User: How does this antibody Fv sit on its target, small ribosomal subunit protein bS6 from Chloroflexota?

Target: MSKNRIYELTVLIHPQLEEDARKQLVEQITKMVSVGEGADEQIAVTHWGSRSMAYEIKNSREAYYVYFEGPMDGSKIREVERQFTYNDDILRYLFVRKED

Starting design: VH: QVQLQQSDAELVKPGASVKISCKASGYTSSPGLIHWVKQKPEQGLEWIGYIVIRYGITKYNEKFKGKATLTADKSSSTAYMQLNSLTSEDSAVYFCKMGIYGYWGQGTTLTVSS VL: DIVMTQSQKFMSTSLGNRVSVTCKASQNVKMVLAWFQQKPGQSPKTLIYSTNYRASGVPDRFTGSGSGTDFTLTINNVQSEDLAEYFCQQFYSDVETFGGGTKLEIK

Structure prediction before any mutation:
Amino acid sequence: MSKNRIYELTVLIHPQLEEDARKQLVEQITKMVSVGEGADEQIAVTHWGSRSMAYEIKNSREAYYVYFEGPMDGSKIREVERQFTYNDDILRYLFVRKED
Amino acid sequence: QVQLQQSDAELVKPGASVKISCKASGYTSSPGLIHWVKQKPEQGLEWIGYIVIRYGITKYNEKFKGKATLTADKSSSTAYMQLNSLTSEDSAVYFCKMGIYGYWGQGTTLTVSS
Amino acid sequence: DIVMTQSQKFMSTSLGNRVSVTCKASQNVKMVLAWFQQKPGQSPKTLIYSTNYRASGVPDRFTGSGSGTDFTLTINNVQSEDLAEYFCQQFYSDVETFGGGTKLEIK
Repeated sequence: MSKNRIYELTVLIHPQLEEDARKQLVEQITKMVSVGEGADEQIAVTHWGSRSMAYEIKNSREAYYVYFEGPMDGSKIREVERQFTYNDDILRYLFVRKED
Repeated sequence: QVQLQQSDAELVKPGASVKISCKASGYTSSPGLIHWVKQKPEQGLEWIGYIVIRYGITKYNEKFKGKATLTADKSSSTAYMQLNSLTSEDSAVYFCKMGIYGYWGQGTTLTVSS
Repeated sequence: DIVMTQSQKFMSTSLGNRVSVTCKASQNVKMVLAWFQQKPGQSPKTLIYSTNYRASGVPDRFTGSGSGTDFTLTINNVQSEDLAEYFCQQFYSDVETFGGGTKLEIK
């Protein structure tokens, strides 16, 4: 009965990343989490903009917040998280499964 | 399960203000992004804006800036919408909803009697 | 703002038929579109999200299709409980607009 395919993803991006590079990173993220070729177009992306953080991460007390919601491939999440950890432009991330 | 419980119907006079609540339960680590929607009879649905309960981030439909003010109480997981300077045009059913998959509140009927 | 147009305000059909409800966006919204059902006197309920994903508990006789600017909700084998109004909504832009609605009557 539960659907395990809809997710939320919040990503905090380093504010020094320029707008064009940020757009490319956001597009890359949607493709990485999508369920198949072209499925990135089914993911809603909301830019919350720059906000202060409670503590410093990678020499920044601010982050650019981007929110993703939609169908994602749960089997890819661990690999995606690993790639985020190695990306210096990503300060934090959080996946939440929405269909319980 | 996520559930959205809205406050009771309101009957108010023109010029007054009203504050409608939407309490989210059954959530876990979600940001608590709550959308507000207006429905007048025979006019369909209008998106008012959203608030992210965890962060207090708001976005408004320009049509409703100045009319609606969205706030939240993170500790009670409750979103609020205040409607100001009420007129008969504000009489409607107001819904809150969460997410693209749409957990909808039961709606709050506002009647502004002239 | 992105305008969502449902050109069919009213539709009438018989039990067992197939109906198609259409929704047109004024600009490309990719596939970030949902369909809602609102039965008389009730809150809206999500049928389809992201163009063609059925929400939990929605019968498989409801299907969604389209992309970009043209979207369709198809109801196969229409049942009496499908008497409702159907709305589309885009989630592509920060201002998330709704279609005007299509009321379905069942004879």

Model: Heavy-chain CDR-H1 and CDR-H2 gather around target W48 and its neighbouring strand residues, while CDR-H3 reaches target I6 and E69. Light-chain CDR-L1 and CDR-L2 cover target E41, Q42, A44 and P71. Numbering runs sequentially along each chain. All structures and binding changes here are computed, not measured.

User: Heavy-chain S29 grazes target L94 and V96, and light-chain S56 grazes target E99. After heavy-chain S29F + light-chain S56Y, does binding go down?

Model: No, predicted binding stays level, so the starting design remains the current lead. Light-chain Y56 rests against target D100, but heavy-chain F29 finds no steady partner, and light-chain M31 loses its packing on target E41.

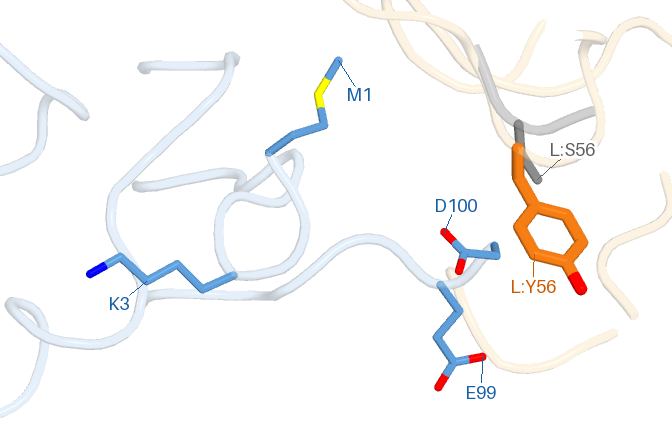
Light-chain S56Y near target E99 and D100, with the old side chain gray, the new one orange and the target blue. Here and below, any dashes link polar atoms that lie close in one sampled model; the description keeps to bonds found in a majority of the models.

User: Heavy-chain Y103, in CDR-H3, hydrogen-bonds to the target K98 backbone. What does Y103M do to binding?

Model: Predicted binding becomes stronger, and this candidate becomes the current lead. The methionine has no lasting target contact, so the gain is hard to explain, though heavy-chain Y101 adds a backbone hydrogen bond to target E69.

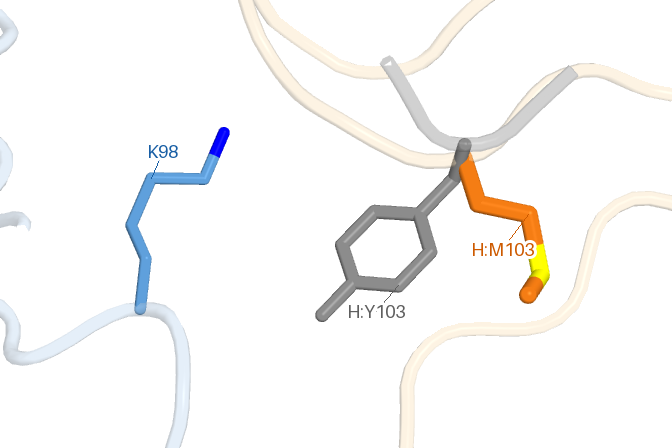
Heavy-chain Y103M beside target K98.

User: Heavy-chain L33 touches target Y67, R54 grazes target L94, and I100 contacts target E69. Light-chain framework Y49 lies against target I6 and P71. Does heavy-chain L33Y + R54K + I100V with light-chain Y49I improve or worsen binding?

Model: It worsens predicted binding greatly. The candidate has no reliable placement on the target, so no substitution can be singled out.

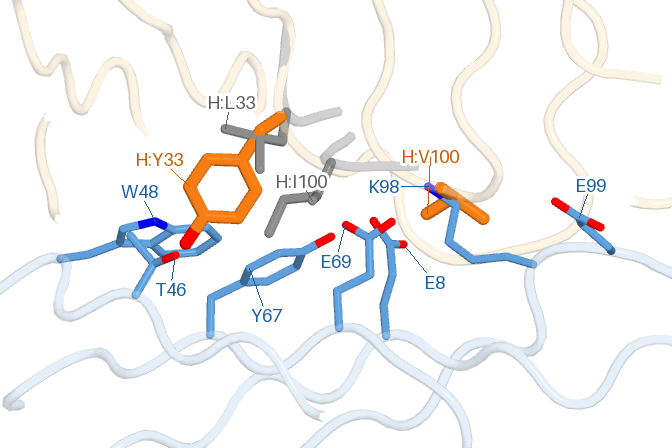
Heavy-chain L33Y + I100V, laid onto the earlier pose, near target W48, Y67 and E69.

User: In CDR-H2, heavy-chain V52 and Y55 both pack against target W48, and Y55 also contacts target Y65 and R51. Will V52T + Y55F engage the target more strongly?

Model: No, less strongly in the prediction. Both keep their packing, but the backbone hydrogen bond to target R51 goes. Heavy-chain P31 leaves target W48, while heavy-chain Y50 gains a hydrogen bond to it. Threonine's polar hydroxyl may suit this aromatic patch poorly, though the pair leaves that uncertain.

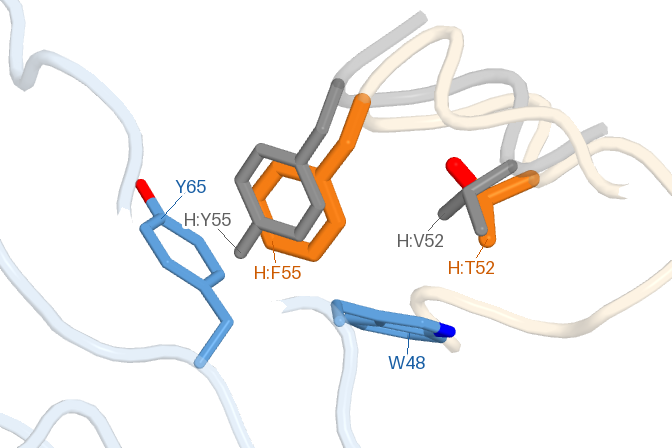
Heavy-chain V52T + Y55F beside target W48 and Y65.

User: Heavy-chain Y101 touches target I6 and E69, and light-chain Y53 touches target Q42 and P71. Would you expect heavy-chain Y101F + light-chain Y53R to destabilise the complex?

Model: No, predicted stability stays about the same, and neither is kept. The phenylalanine trades target I6 for A44 and G70 while holding E69. The arginine keeps its partners and hydrogen-bonds to target Q42.

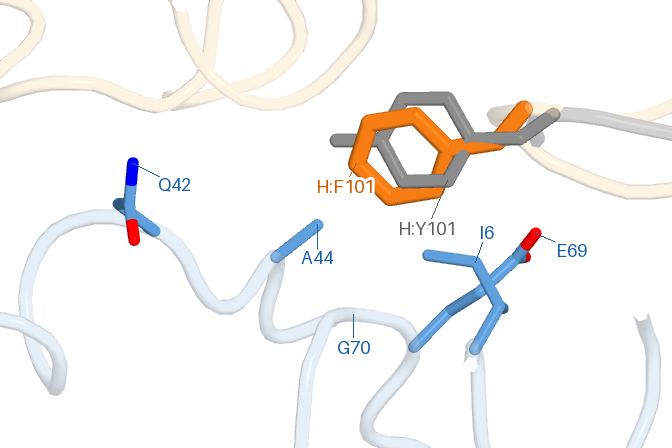
Heavy-chain Y101F among target I6, A44, E69 and G70.

User: Heavy-chain V52 lies against target W48. Does V52G bind more tightly or more loosely than the current lead?

Model: Far more loosely, by prediction. The binder adopts a different pose, with the glycine merely brushing target D88. Valine's nonpolar side chain probably helps seat CDR-H2 on the tryptophan, and glycine may also loosen the loop.

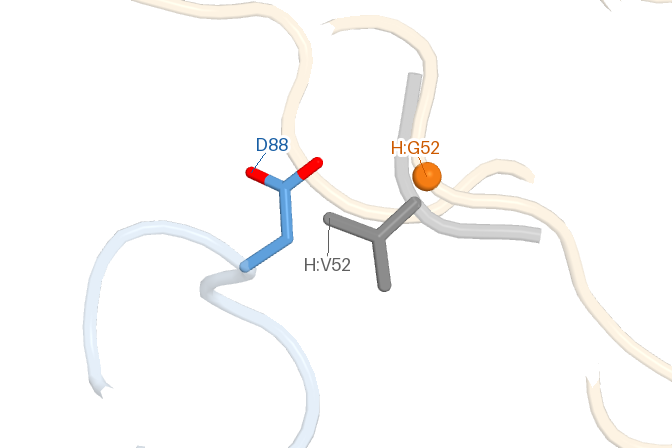
Heavy-chain V52G near target D88, with the earlier binder laid onto the candidate's pose.

User: Heavy-chain S29 now touches target V96, and Y101 touches target I6 and E69. Light-chain K30 and M31 meet target E41, with M31 also against Q42. After heavy-chain S29Y + Y101F with light-chain K30R + M31R, does binding drop?

Model: No, predicted binding rises, and all four enter the current lead. Light-chain R30 forms a salt bridge with target D40, and R31 packs against target E41 while keeping its backbone bond there. Heavy-chain F101 touches target E69 and G70, whereas Y29 only skims the surface. Arginine plausibly suits the acidic patch, but no substitution is isolated.

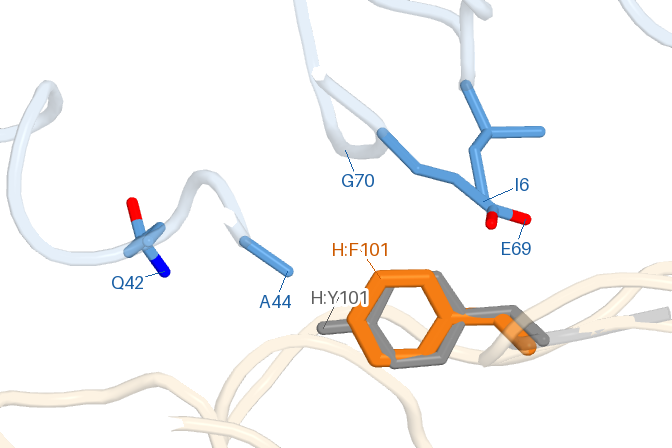
Heavy-chain Y101F near target I6, A44, E69 and G70.

User: Heavy-chain Y50, in CDR-H2, covers target T46 and W48. What consequence does Y50R have?

Model: Predicted binding becomes weaker. The arginine hardly reaches either residue, and heavy-chain P31 loses target Y67. A flexible, charged side chain probably cannot replace the ring's broad packing surface.

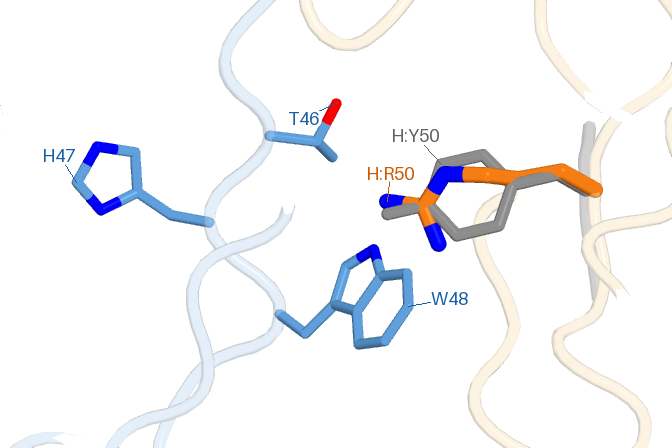
Heavy-chain Y50R beside target T46, H47 and W48.

User: Heavy-chain Y55 packs against target W48 and Y65, with a backbone hydrogen bond to R51. Does Y55F alone improve or worsen binding?

Model: Neither; it looks neutral in the prediction and is not kept. Those contacts all survive, so the hydroxyl seems dispensable. That points to V52T in the earlier pair, although the lead has since changed.

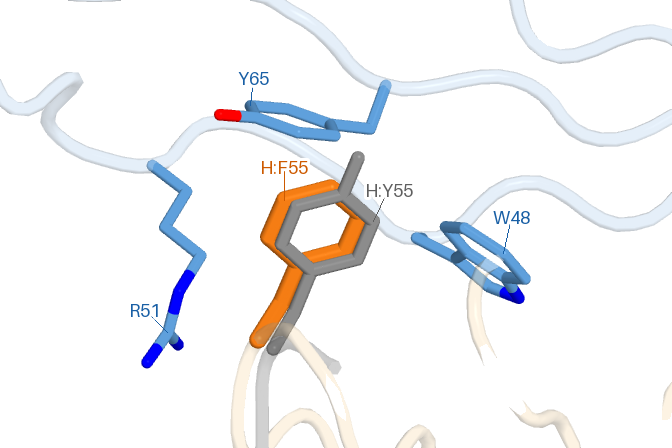
Heavy-chain Y55F beside target W48, R51 and Y65.

User: Heavy-chain F101 packs on target E69 and G70, and light-chain N52 hydrogen-bonds to target Q42. Will heavy-chain F101N + light-chain N52Q engage more strongly?

Model: No, the predicted hold is weaker. The asparagine touches target I6 but loses the backbone bond to E69. The longer glutamine only grazes target Q42, and light-chain S50 loses a bond there, though light-chain Y53 gains one. Either the missing ring or the disturbed polar network could be responsible.

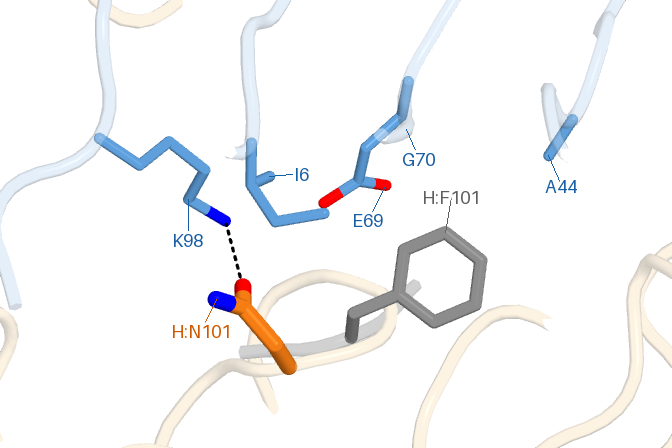
Heavy-chain F101N near target I6, E69 and G70.

User: Heavy-chain I100 contacts target E69 through backbone and packing, while light-chain F91, in CDR-L3, brushes target A44. Would heavy-chain I100H + light-chain F91V destabilise the complex?

Model: No, it is predicted to be stabilised, making this the current lead. The histidine keeps target E69, adds packing with A44 and Y67, and hydrogen-bonds to T46. A compact polar ring seems suited to this mixed surface. The valine still only brushes target A44, but light-chain V32 gains target I43, so both substitutions may contribute.

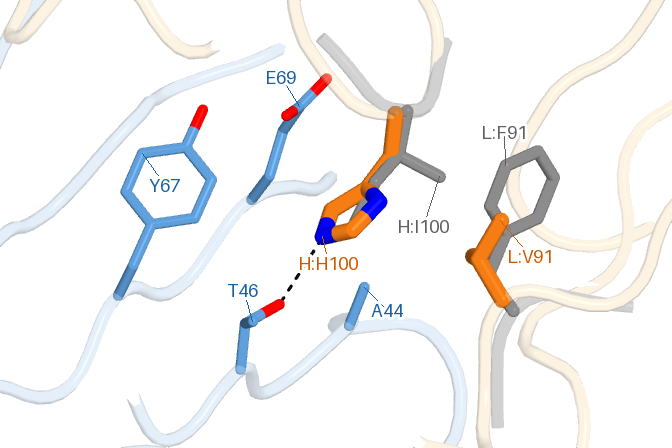
Heavy-chain I100H + light-chain F91V near target A44, T46, Y67 and E69.

User: Light-chain R31 holds target E41 and Q42, and V91 skims target A44. Does R31H + V91T bind more tightly or more loosely?

Model: More loosely, according to the prediction. The histidine keeps its partners and even adds a hydrogen bond to target E41, while the threonine still skims A44. Losing positive charge may matter, as may light-chain V32 leaving target I43.

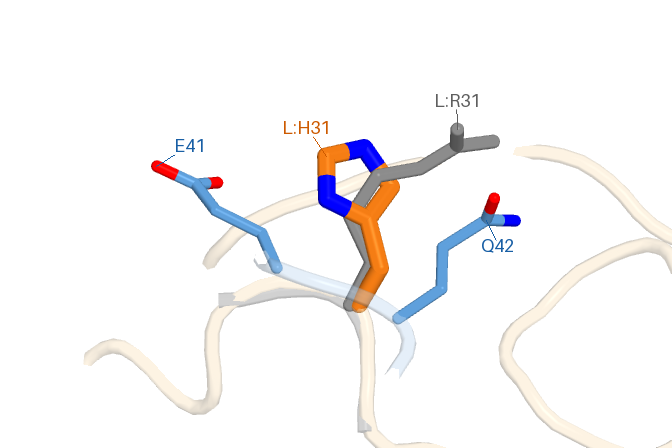
Light-chain R31H beside target E41 and Q42.

User: Heavy-chain M103 has no stable target contact. After the reversion M103Y, does binding go down?

Model: No, it is predicted to stay level, and methionine remains. The tyrosine grazes target E99 without recovering its bond to K98. Methionine's earlier advantage therefore seems to depend on context.

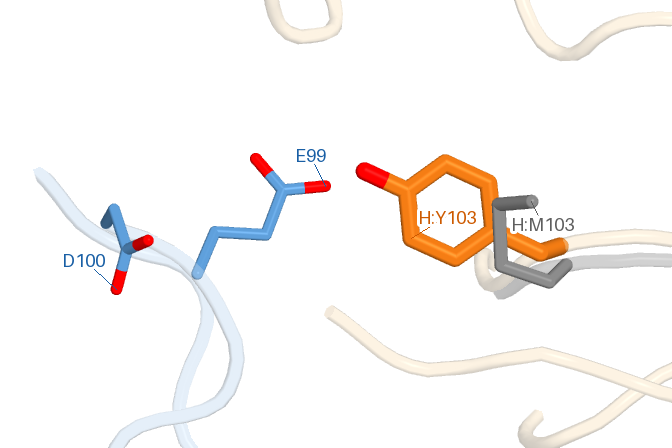
Heavy-chain M103Y near target E99 and D100.

User: Heavy-chain G56 brushes target R51, and G99 brushes target Y67, E69 and K98. Light-chain R31 holds target E41 and Q42, while Y49 contacts target N4, I6 and P71. What follows from heavy-chain G56A + G99N with light-chain R31K + Y49E?

Model: Predicted binding becomes much weaker. The lysine preserves arginine's contacts, but the glutamate only skims target I6, and neither glycine replacement gains a partner. Heavy-chain P31 and Y50 both leave target W48. Lost aromatic packing or distorted loops could explain it.

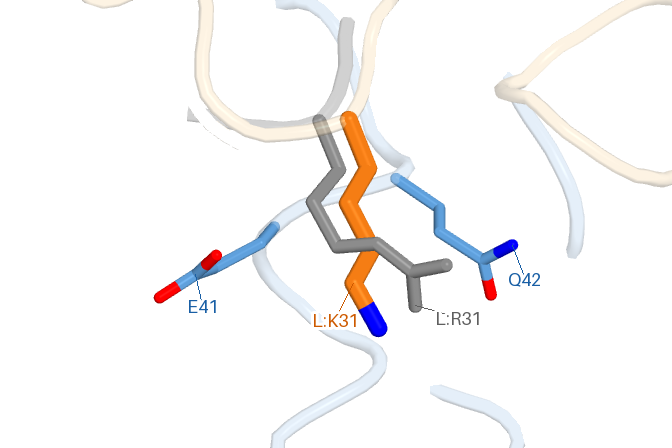
Light-chain R31K beside target E41 and Q42.

User: Light-chain R30 forms the salt bridge with target D40, and V32 lies against target I43 and A44. Does R30G + V32R improve or worsen binding?

Model: It worsens predicted binding. The new arginine hydrogen-bonds to the backbone of target D40, E41 and I43, but the salt bridge disappears and heavy-chain H100 loses target Y67. The added bonds apparently do not offset the losses.

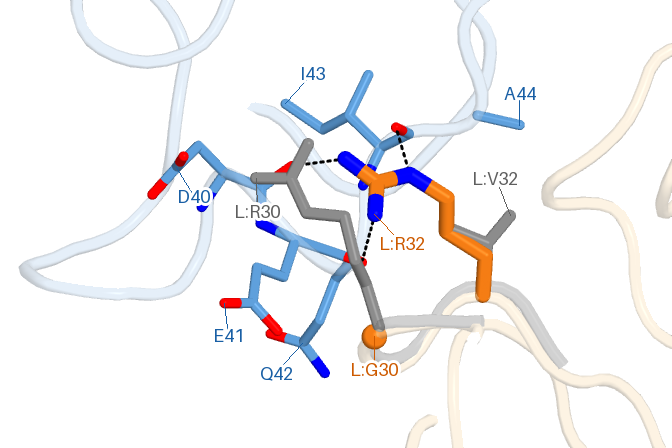
Light-chain R30G + V32R along target D40 to A44.

User: Heavy-chain P31, in CDR-H1, packs on target W48 and Y67, and G56 skims target R51. Will P31R + G56Y engage more strongly?

Model: No, less strongly in the prediction. The arginine finds no steady partner, and the tyrosine still only skims R51. Hydrogen bonds from heavy-chain S30 to target E8 and heavy-chain Y55 to target R51 vanish. Proline and glycine may both help shape their loops.

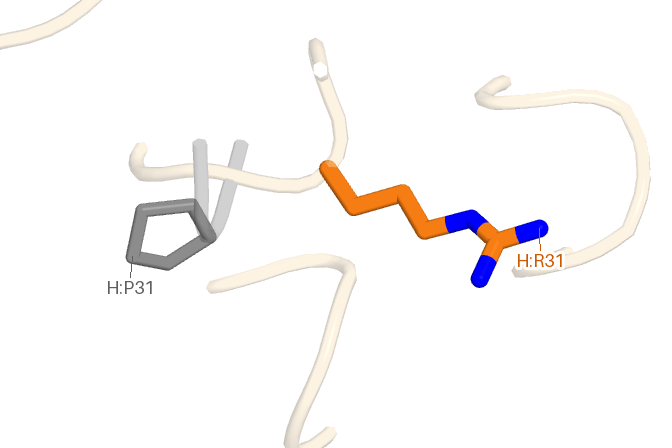
Heavy-chain P31R, with the earlier binder laid onto the candidate's pose and no target residue close enough to draw.

User: Heavy-chain G56 grazes target R51, and H100 contacts target A44, T46, Y67 and E69. Would G56H + H100R destabilise the complex?

Model: Yes, it is predicted to be destabilised. The arginine keeps the hydrogen bonds but loses the packing, suggesting that the ring's shape matters. Heavy-chain H56 makes no steady contact, and heavy-chain Y55 and F101 lose backbone bonds, so the cause may be shared.

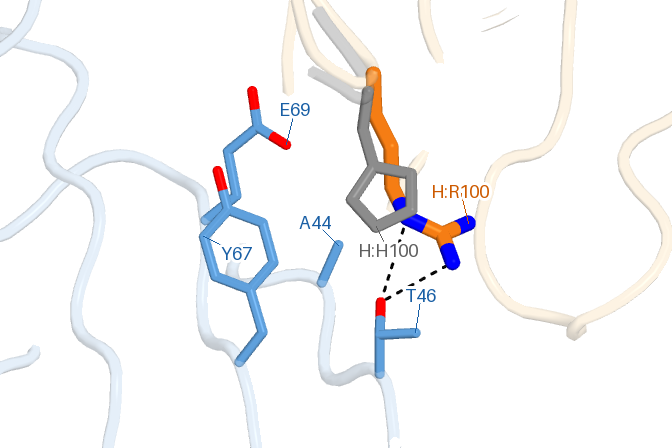
Heavy-chain H100R near target A44, T46, Y67 and E69.

User: Which design is best overall, and what does this target want?

Model: The best carries heavy-chain S29Y + I100H + Y101F + Y103M and light-chain K30R + M31R + F91V. Its modelled interface is confident, and its predicted binding is far better than the start's.

Final design: VH: QVQLQQSDAELVKPGASVKISCKASGYTYSPGLIHWVKQKPEQGLEWIGYIVIRYGITKYNEKFKGKATLTADKSSSTAYMQLNSLTSEDSAVYFCKMGHFGMWGQGTTLTVSS VL: DIVMTQSQKFMSTSLGNRVSVTCKASQNVRRVLAWFQQKPGQSPKTLIYSTNYRASGVPDRFTGSGSGTDFTLTINNVQSEDLAEYFCQQVYSDVETFGGGTKLEIK

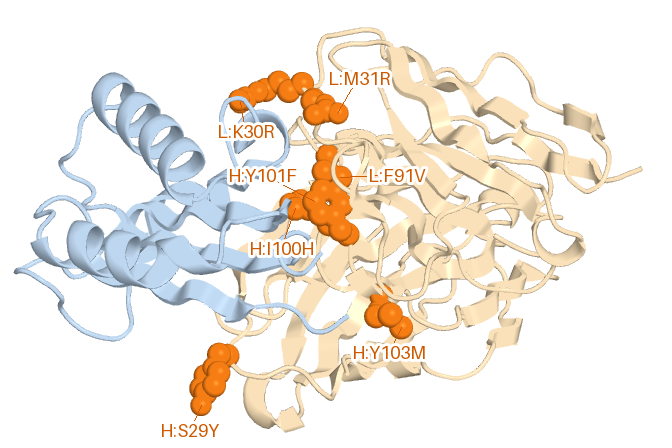
The whole final complex, with the target pale blue, the binder pale orange and the changed side chains as orange spheres.

The predictions favor nonpolar packing around target W48: heavy-chain P31, V52 and I57, tyrosine at 50, and tyrosine or phenylalanine at 55. Near target T46, Y67 and E69, they favor histidine at heavy-chain 100 and an aromatic ring at 101, both bonding to E69 through the backbone.

Target D40 and E41 appear to suit arginines at light-chain 30 and 31. Light-chain S50 and N52 supply hydrogen bonds to target Q42, and light-chain Y49 covers target I6 and P71.

Avoid glycine at heavy-chain 52 and arginine at heavy-chain 50. Replacing heavy-chain P31 or G56, or light-chain Y49, also looks risky, though that evidence comes only from combined substitutions. Extra hydrogen bonds are not enough in these predictions when existing packing or charge pairing is lost.